# Side-chain chemistry at a minibinder interface with a DUF4431 protein

A surface that mixes charged, polar and hydrophobic groups poses a problem for any binder: covering the hydrophobic parts also tends to take water away from their polar neighbors. The site considered here, on a DUF4431 domain-containing protein from Gammaproteobacteria, combines an acidic loop, a histidine-rich loop and strands bearing aromatic and aliphatic side chains. The binder is a helical miniprotein of 79 residues. All structures and binding effects described here are computed from models rather than measured.

Target sequence: MKTALVLLLLFNISAHSAECVSYIGTTVLAGKLTRHTFPEQPNYESIEKGDAAATYFFVSPHQPICVGEGKNNDGLEPAESEVTEIQLVFLDPKKSYHQLRPFLRKQVFCQGRIYHAHTGHHHSPVLLFDAECRPTHHSSGPARKAAQVRSM

Starting binder sequence: MRYPGYDPEPSREIGRRHLRRFVREHGDYDESDPAFEALLDRVLDAVAAGTDPEEIFELMRAAFGVPRSSRKIFIALIQ

A model of the two together, with the target as the first chain:
């Protein structure tokens, strides 16, 4: 009887370790910082044929993620599966794009709120809203600090 | 990896929910007022029509008492 209970706990632990990202609260996503350019107004079809071009930044997780169905006082947000890229929405895009451009194709942590796509400017099923991103590890900074201290 | 730019019914209702939350968090409006949903429809129509986001924000201010300090987060929400 105890052996069967332990096996059930192990199965439950494994199932819970694969839980989806939530619409509720703050989420941190890890992945590669990428960018894509899309045709926009007036037709949202072809830059070559005269539509405007818009460039957005994305975080691309190492593994596809899922987003669990969300329910709150305002209604239901749909579940999404197999999400491979998440569009980043910045409160100050000019500043954020400038700061983040050096980290393109590099690993970042990005935090924000998960929102479902809801306008024609959204190019992934879910967005990381009010996004703030940072690199995942230190550069050669510790070696530089040591060199600076010793040269002083 | 493109999300369809318009799936009018599902995306509109998701947008309505996001606007409703925004008004609750940033505005000063009695949501029990029967005009509430019609005012949200005016905002959703303006977003769908590609109206200048600054003009849509002024509509939010006039209709829902949204303060000027909420401008950046509103514009981010609809772009």

In the starting model, Ile14 and His18 on the binder's first helix lie against the target's His116 and His118, while Arg17, Arg21 and Arg24 face the acidic loop around the target's Asp74. On the fourth helix, Ile73, Ala76 and Leu77 cover a patch formed by the target's Leu91, Tyr115 and Phe129. The binder's Tyr3 rests on the histidine-rich loop. Each round makes substitutions in the best design so far and is judged against it.

## Round 1: G5L + L77V

If G5L + L77V were made, binding would probably be severely compromised. The binder's Gly5 sits in a loop with no lasting target contact, whereas its Leu77 lies against the target's Tyr115 and Phe129 and forms a backbone hydrogen bond to His118. The variant cannot be placed reliably on the target, so its contacts are unknown. Valine is shorter and less suited to a helix, but losing glycine's flexibility could also be responsible. The starting design stays.

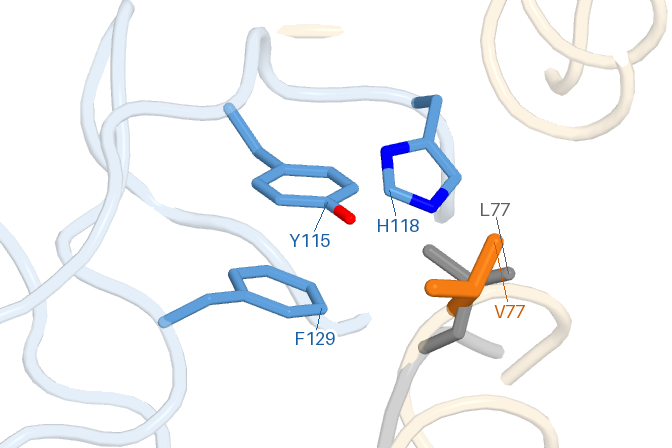
L77V beside the target's Tyr115, His118 and Phe129, with the old side chain gray, the new one orange and target residues blue. Throughout, dashed lines are the polar contacts of just the one model drawn; the text goes by what most predictions agree on, which may be fewer bonds.

## Round 2: R2P + F64A

In the event of R2P + F64A, predicted affinity increases. The binder's Arg2, in the opening loop, only grazes the target's His123. Pro2 rests on the target's Gly120 and forms a backbone hydrogen bond to His123, perhaps because its ring restrains the chain. Position 64, on the third helix, has no persistent target contact as either phenylalanine or alanine. Their separate contributions are unknown, and both substitutions are carried forward.

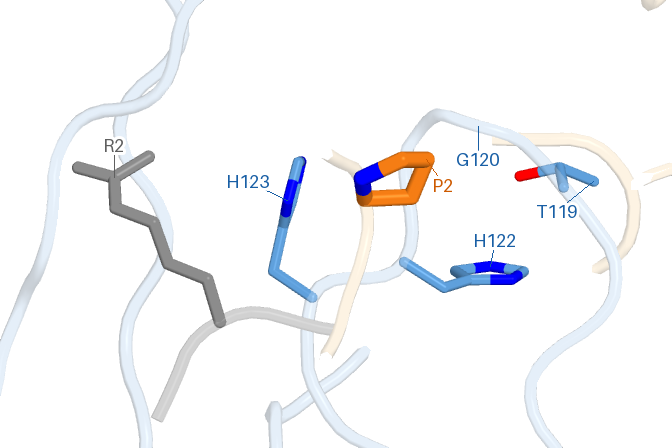
R2P near the target's Thr119, Gly120, His122 and His123, with the old binder superimposed on the new pose.

## Round 3: H18Y

When H18Y is introduced, predicted binding improves greatly. In the preceding design, the binder's His18 touches the target's Glu77, Tyr115 and His118 and hydrogen-bonds to the backbone of His116. Tyr18 keeps all of this and also hydrogen-bonds to Glu77. The likely explanation is that the longer side chain places a hydroxyl well for both polar partners while its ring lies against the target's aromatic residues. A hydrogen bond from the binder's Arg20 to the target's Asp74 backbone disappears, apparently at little cost. Tyr18 is carried forward.

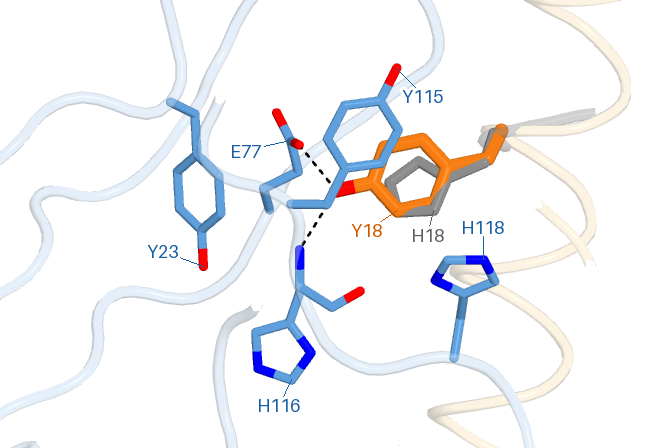
H18Y among the target's Tyr23, Glu77, Tyr115, His116 and His118.

## Round 4: L77F

If L77F were made, binding would probably be weakened. The binder's Phe77 keeps leucine's contacts with the target's Tyr115 and Phe129, retains the backbone hydrogen bond to His118, and now leans against that histidine as well. On the first helix, however, Arg17 loses contact with the target's Asp74, and Arg21 loses a hydrogen bond to Tyr115. The rigid ring may fit less comfortably than leucine, shifting the binder despite the added contact. Leu77 stays.

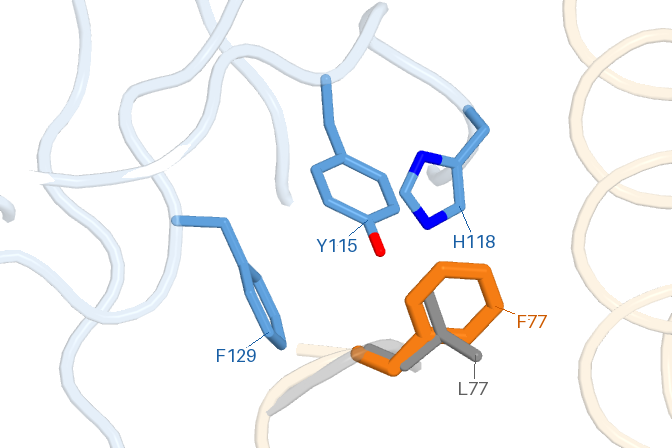
L77F beside the target's Tyr115, His118 and Phe129.

## Round 5: Y18F

In the event of Y18F, affinity will probably decrease. This substitution removes only the hydroxyl. The binder's Phe18 still meets the target's Tyr115 and His118, but the hydrogen bonds to Glu77 and the His116 backbone are gone. The binder's Tyr3, Ser11 and Ile14 also lose contacts, and new interactions, including a salt bridge from its Arg21 to the target's Glu77, evidently do not compensate. The hydroxyl thus appears to be an important part of tyrosine's advantage, and Tyr18 is retained.

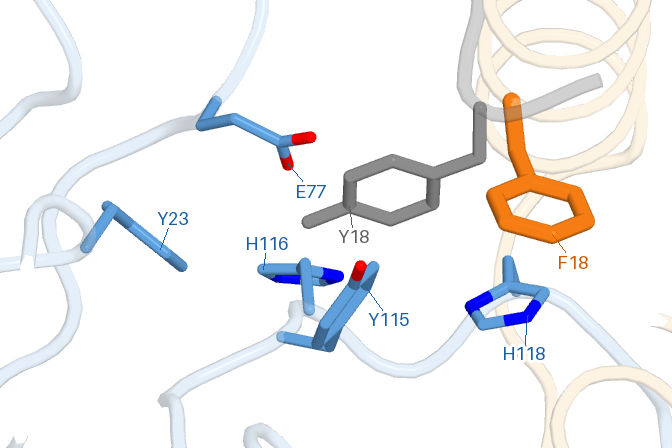
Y18F among the target's Tyr23, Glu77, Tyr115, His116 and His118.

## Round 6: P10K + E58A

When P10K + E58A is introduced, predicted binding improves. Neither binder position, on the first and third helices respectively, makes sustained contact with the target before or after. Nearby, the binder's Ser11 goes from resting against the target's His118 to hydrogen-bonding with its backbone. Direct contacts do not explain the gain, which might reflect altered helix geometry or a more positive net charge. Both substitutions are carried forward.

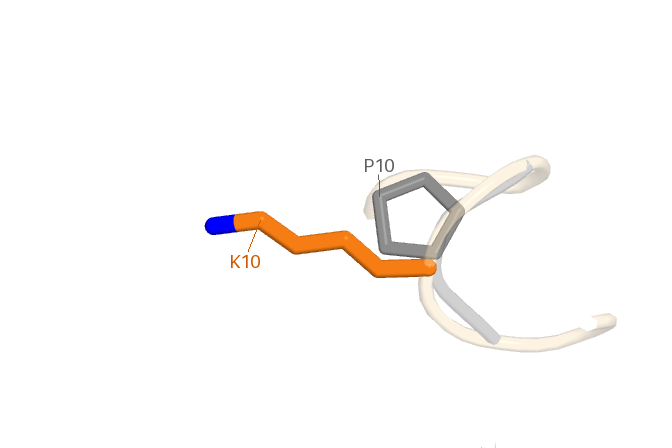
P10K on the binder, with no target residue near enough to be drawn.

## Round 7: R17V + R21E

If R17V + R21E were made, binding would probably be much the same. On the first helix, the binder's Arg17 by now only skims the acidic loop, and Val17 settles against the target's Asp74. The binder's Arg21 hydrogen-bonds to the target's Tyr115 but sits near the like-charged Arg113. Glu21 gives up that hydrogen bond for a salt bridge with Arg113. Surface salt bridges compete with water, which may explain why this attractive pairing brings no net benefit. Neither substitution is kept.

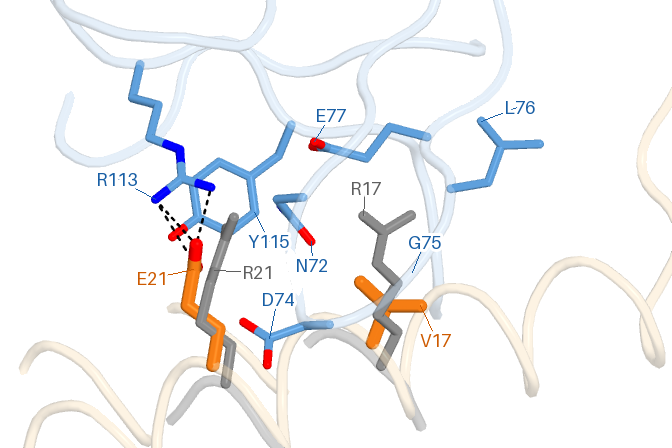
R17V + R21E with the target's Asn72, Asp74, Gly75, Leu76, Glu77, Arg113 and Tyr115.

## Round 8: G15M + R21K

In the event of G15M + R21K, affinity will probably stay put. The binder's Gly15, on the first helix, hardly reaches the target's His118, while Met15 lies across His118 and Thr119. Lys21 remains near the target's positive Arg113 and lacks arginine's hydrogen bond to Tyr115. The binder's Val47 also loses contact with the target's Thr119, so gains and losses may cancel. The pair is set aside.

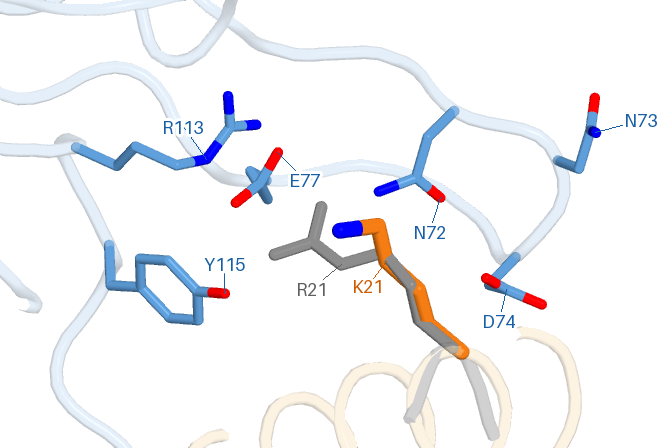
R21K near the target's Asn72, Asn73, Asp74, Glu77, Arg113 and Tyr115.

## Round 9: I78Y + Q79N

When I78Y + Q79N is introduced, predicted binding holds steady. At the end of the binder's fourth helix, Ile78 brushes the target's Thr119 and His121, whereas Tyr78 makes fuller contact with His118 and Thr119. The terminal Gln79 has a backbone hydrogen bond to the target's His122, which Asn79 loses, merely grazing His121. Added surface may offset the lost bond, or neither may matter much. The best design so far is unchanged.

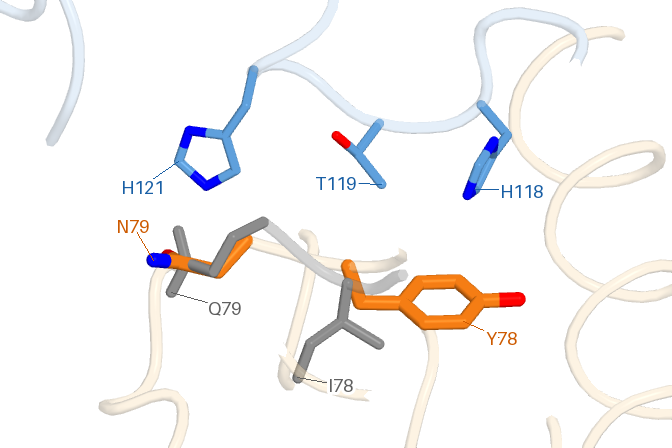
I78Y + Q79N beside the target's His118, Thr119 and His121.

## Round 10: S11A

If S11A were made, binding would probably be essentially untouched. Removing the hydroxyl from the binder's Ser11 ends its hydrogen bond to the target's His118 backbone, but alanine sits against the same histidine. The binder's Pro2 and Tyr6 also gain contacts around the target's Thr119 and Gly120. Unlike the hydroxyl of Tyr18, this one seems dispensable. Ser11 stays, since alanine offers no clear advantage.

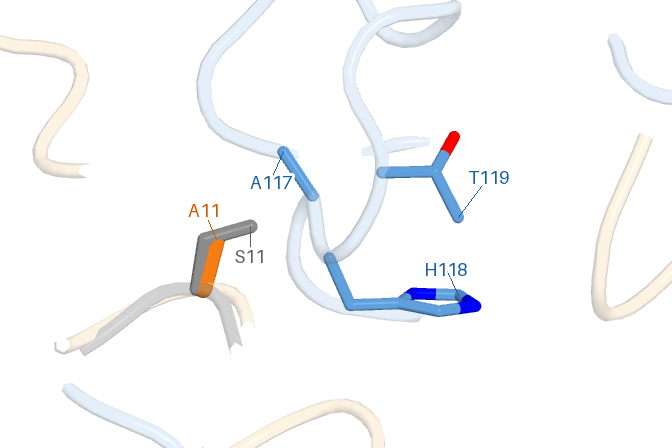
S11A next to the target's Ala117, His118 and Thr119.

## Round 11: P2A + Y18V

In the event of P2A + Y18V, affinity will probably decrease. The binder's Ala2 preserves proline's backbone hydrogen bond to the target's His123. Val18 still touches the target's Tyr115 and His118 but cannot hydrogen-bond to Glu77 or the His116 backbone. The resemblance to Y18F points to position 18, although a cost from losing proline cannot be excluded. Neither substitution is kept.

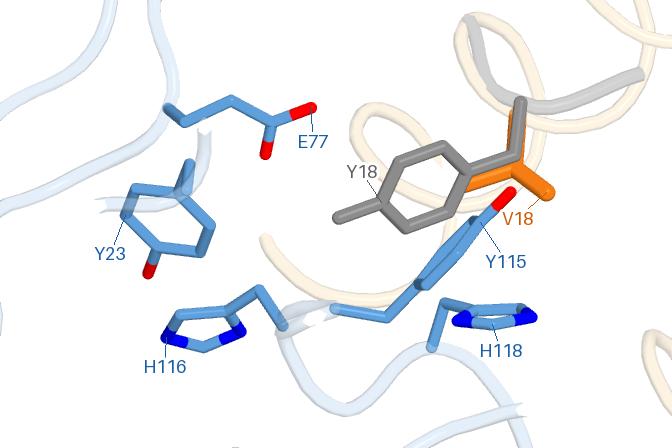
Y18V among the target's Tyr23, Glu77, Tyr115, His116 and His118.

## Round 12: R17T

When R17T is introduced, predicted binding scarcely moves. The binder's Arg17 has glancing contacts along the target's loop from Asn72 to Glu77, and Thr17 retains only a faint one with Leu76. The binder's Arg21 switches from the target's Tyr115 to a salt bridge with Glu77. Although it faces an acidic loop, the charge at position 17 appears to contribute little. Threonine is not adopted.

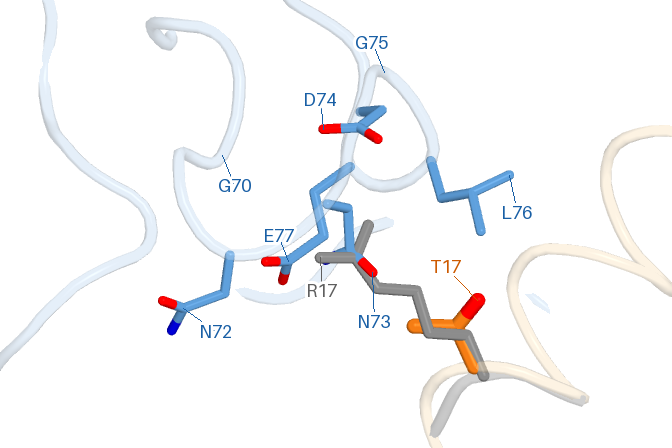
R17T opposite the target's Gly70 and the loop from Asn72 to Glu77.

## Round 13: R17W

If R17W were made, binding would probably be about as strong as before. In place of arginine's light touch, the binder's Trp17 spreads over the target's Asn73, Leu76 and Glu77, while the binder's Ile14 shifts from the target's Pro78 to Leu76. Covering this largely polar loop may cost as much in displaced water as it returns in contact. Arg17 remains.

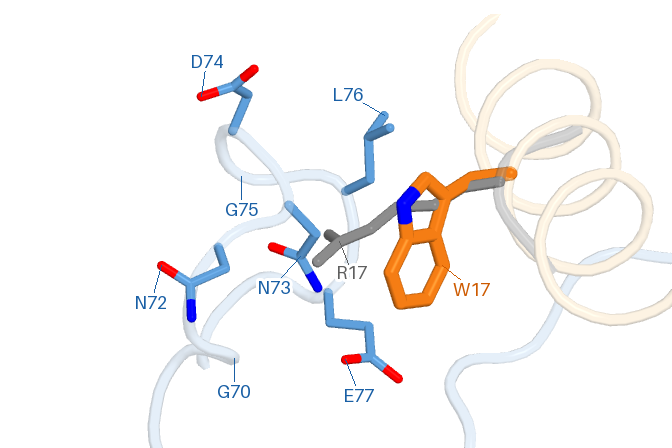
R17W opposite the target's Gly70 and the loop from Asn72 to Glu77.

## Round 14: M1D + R17A

In the event of M1D + R17A, affinity will probably show little change. The binder's first residue stays clear of the target as either methionine or aspartate. Ala17 replaces arginine's glancing contacts with closer ones to the target's Asn73 and Leu76, which also meet the binder's Tyr18 and Ile14, respectively. The loop seems able to accommodate large and small side chains alike. The pair is not carried forward.

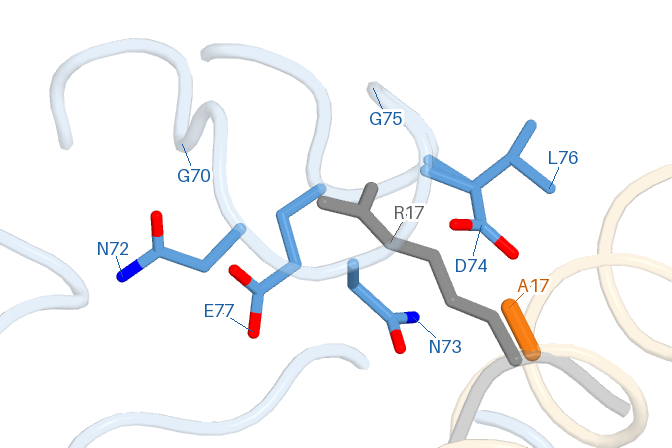
R17A opposite the target's Gly70 and the loop from Asn72 to Glu77.

## Round 15: Y18L + L77Y

When Y18L + L77Y is introduced, predicted binding declines sharply. The binder's Leu18 touches the target's Tyr115 and His118 but lacks tyrosine's hydrogen bonds. Tyr77 keeps leucine's contacts and adds a hydrogen bond to the target's Tyr115, yet the binder's Ile73 and Ala76 both lose the target's Leu91. The larger ring may lever the fourth helix away from that residue. Both substitutions resemble earlier unfavorable ones, so both plausibly contribute, and neither is kept.

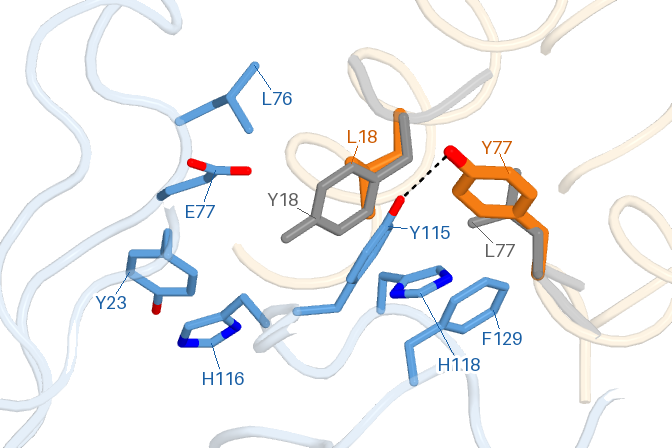
Y18L + L77Y with the target's Tyr23, Leu76, Glu77, Tyr115, His116, His118 and Phe129.

## Round 16: P2R + Y18R

If P2R + Y18R were made, binding would probably be left about where it is. The restored Arg2 exchanges proline's bond to the target's His123 for contact with Tyr44 and a hydrogen bond to the Gly120 backbone. The binder's Arg18 forms salt bridges with the target's Asp74 and Glu77, lies against Tyr115 and His118, and keeps the hydrogen bond to the His116 backbone. Arginine thus seems able to fill tyrosine's polar role, though position 2 and several contact shifts elsewhere blur the comparison. Pro2 and Tyr18 stay.

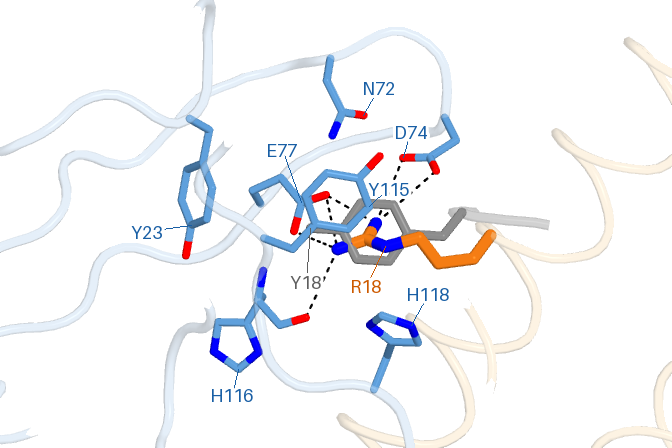
Y18R among the target's Tyr23, Asn72, Asp74, Glu77, Tyr115, His116 and His118.

## Round 17: I14A + Q79N

In the event of I14A + Q79N, affinity will probably remain similar. The binder's Ile14 spans the target's Pro78, His116 and His118, but Ala14 reaches only His116. Asn79 again loses the backbone hydrogen bond to the target's His122. Meanwhile, the binder's Lys10 moves against the target's His116 and forms a salt bridge with Glu80, possibly making up the difference. Neither substitution is adopted.

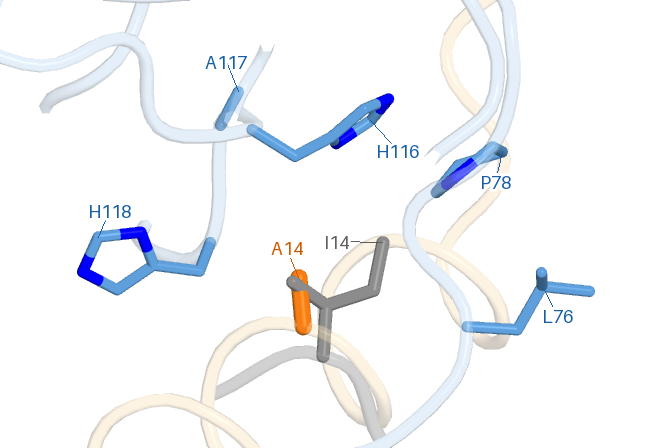
I14A beside the target's Leu76, Pro78, His116, Ala117 and His118.

## The resulting design

The best design overall comes from round 6 and carries R2P + P10K + H18Y + E58A + F64A. Its interface is modelled with confidence, and it is predicted to bind far better than the starting design.

Final binder sequence: MPYPGYDPEKSREIGRRYLRRFVREHGDYDESDPAFEALLDRVLDAVAAGTDPEEIFALMRAAAGVPRSSRKIFIALIQ

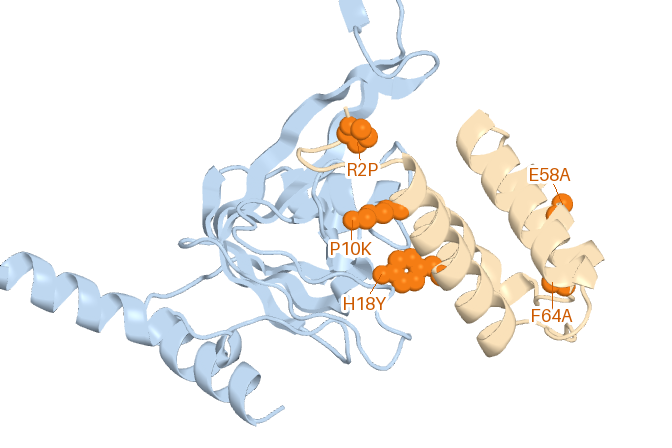
The final complex, with the target pale blue, the binder pale orange and the side chains that differ from the start as orange spheres.

## What this target asks of a binder

Above all, the predictions favor a long, hydrogen-bonding side chain at binder position 18 that lies against the target's Tyr115 and His118 while engaging Glu77 and the His116 backbone. Tyrosine is best supported, and arginine may be an alternative. Every design with a purely hydrophobic residue there fares worse.

At binder position 77, the predictions favor leucine against the target's Tyr115 and Phe129 and argue against aromatic rings, with weaker evidence against valine. The binder's Ile73 and Ala76 complete this hydrophobic patch, and its Tyr3 and Val47 meet the histidine-rich loop, although none of these was varied. Pro2, Lys10, Ala58 and Ala64 are worth retaining, but their predicted benefits were seen only in pairs.

Binder positions 11 and 17 are tolerant, as 14, 15, 21, 78 and 79 also appear to be in combination. Extra bulk or new salt bridges at these positions bring no clear predicted gain. The models favor preserving the polar contacts at position 18 and the close hydrophobic fit of the fourth helix over simply enlarging the interface.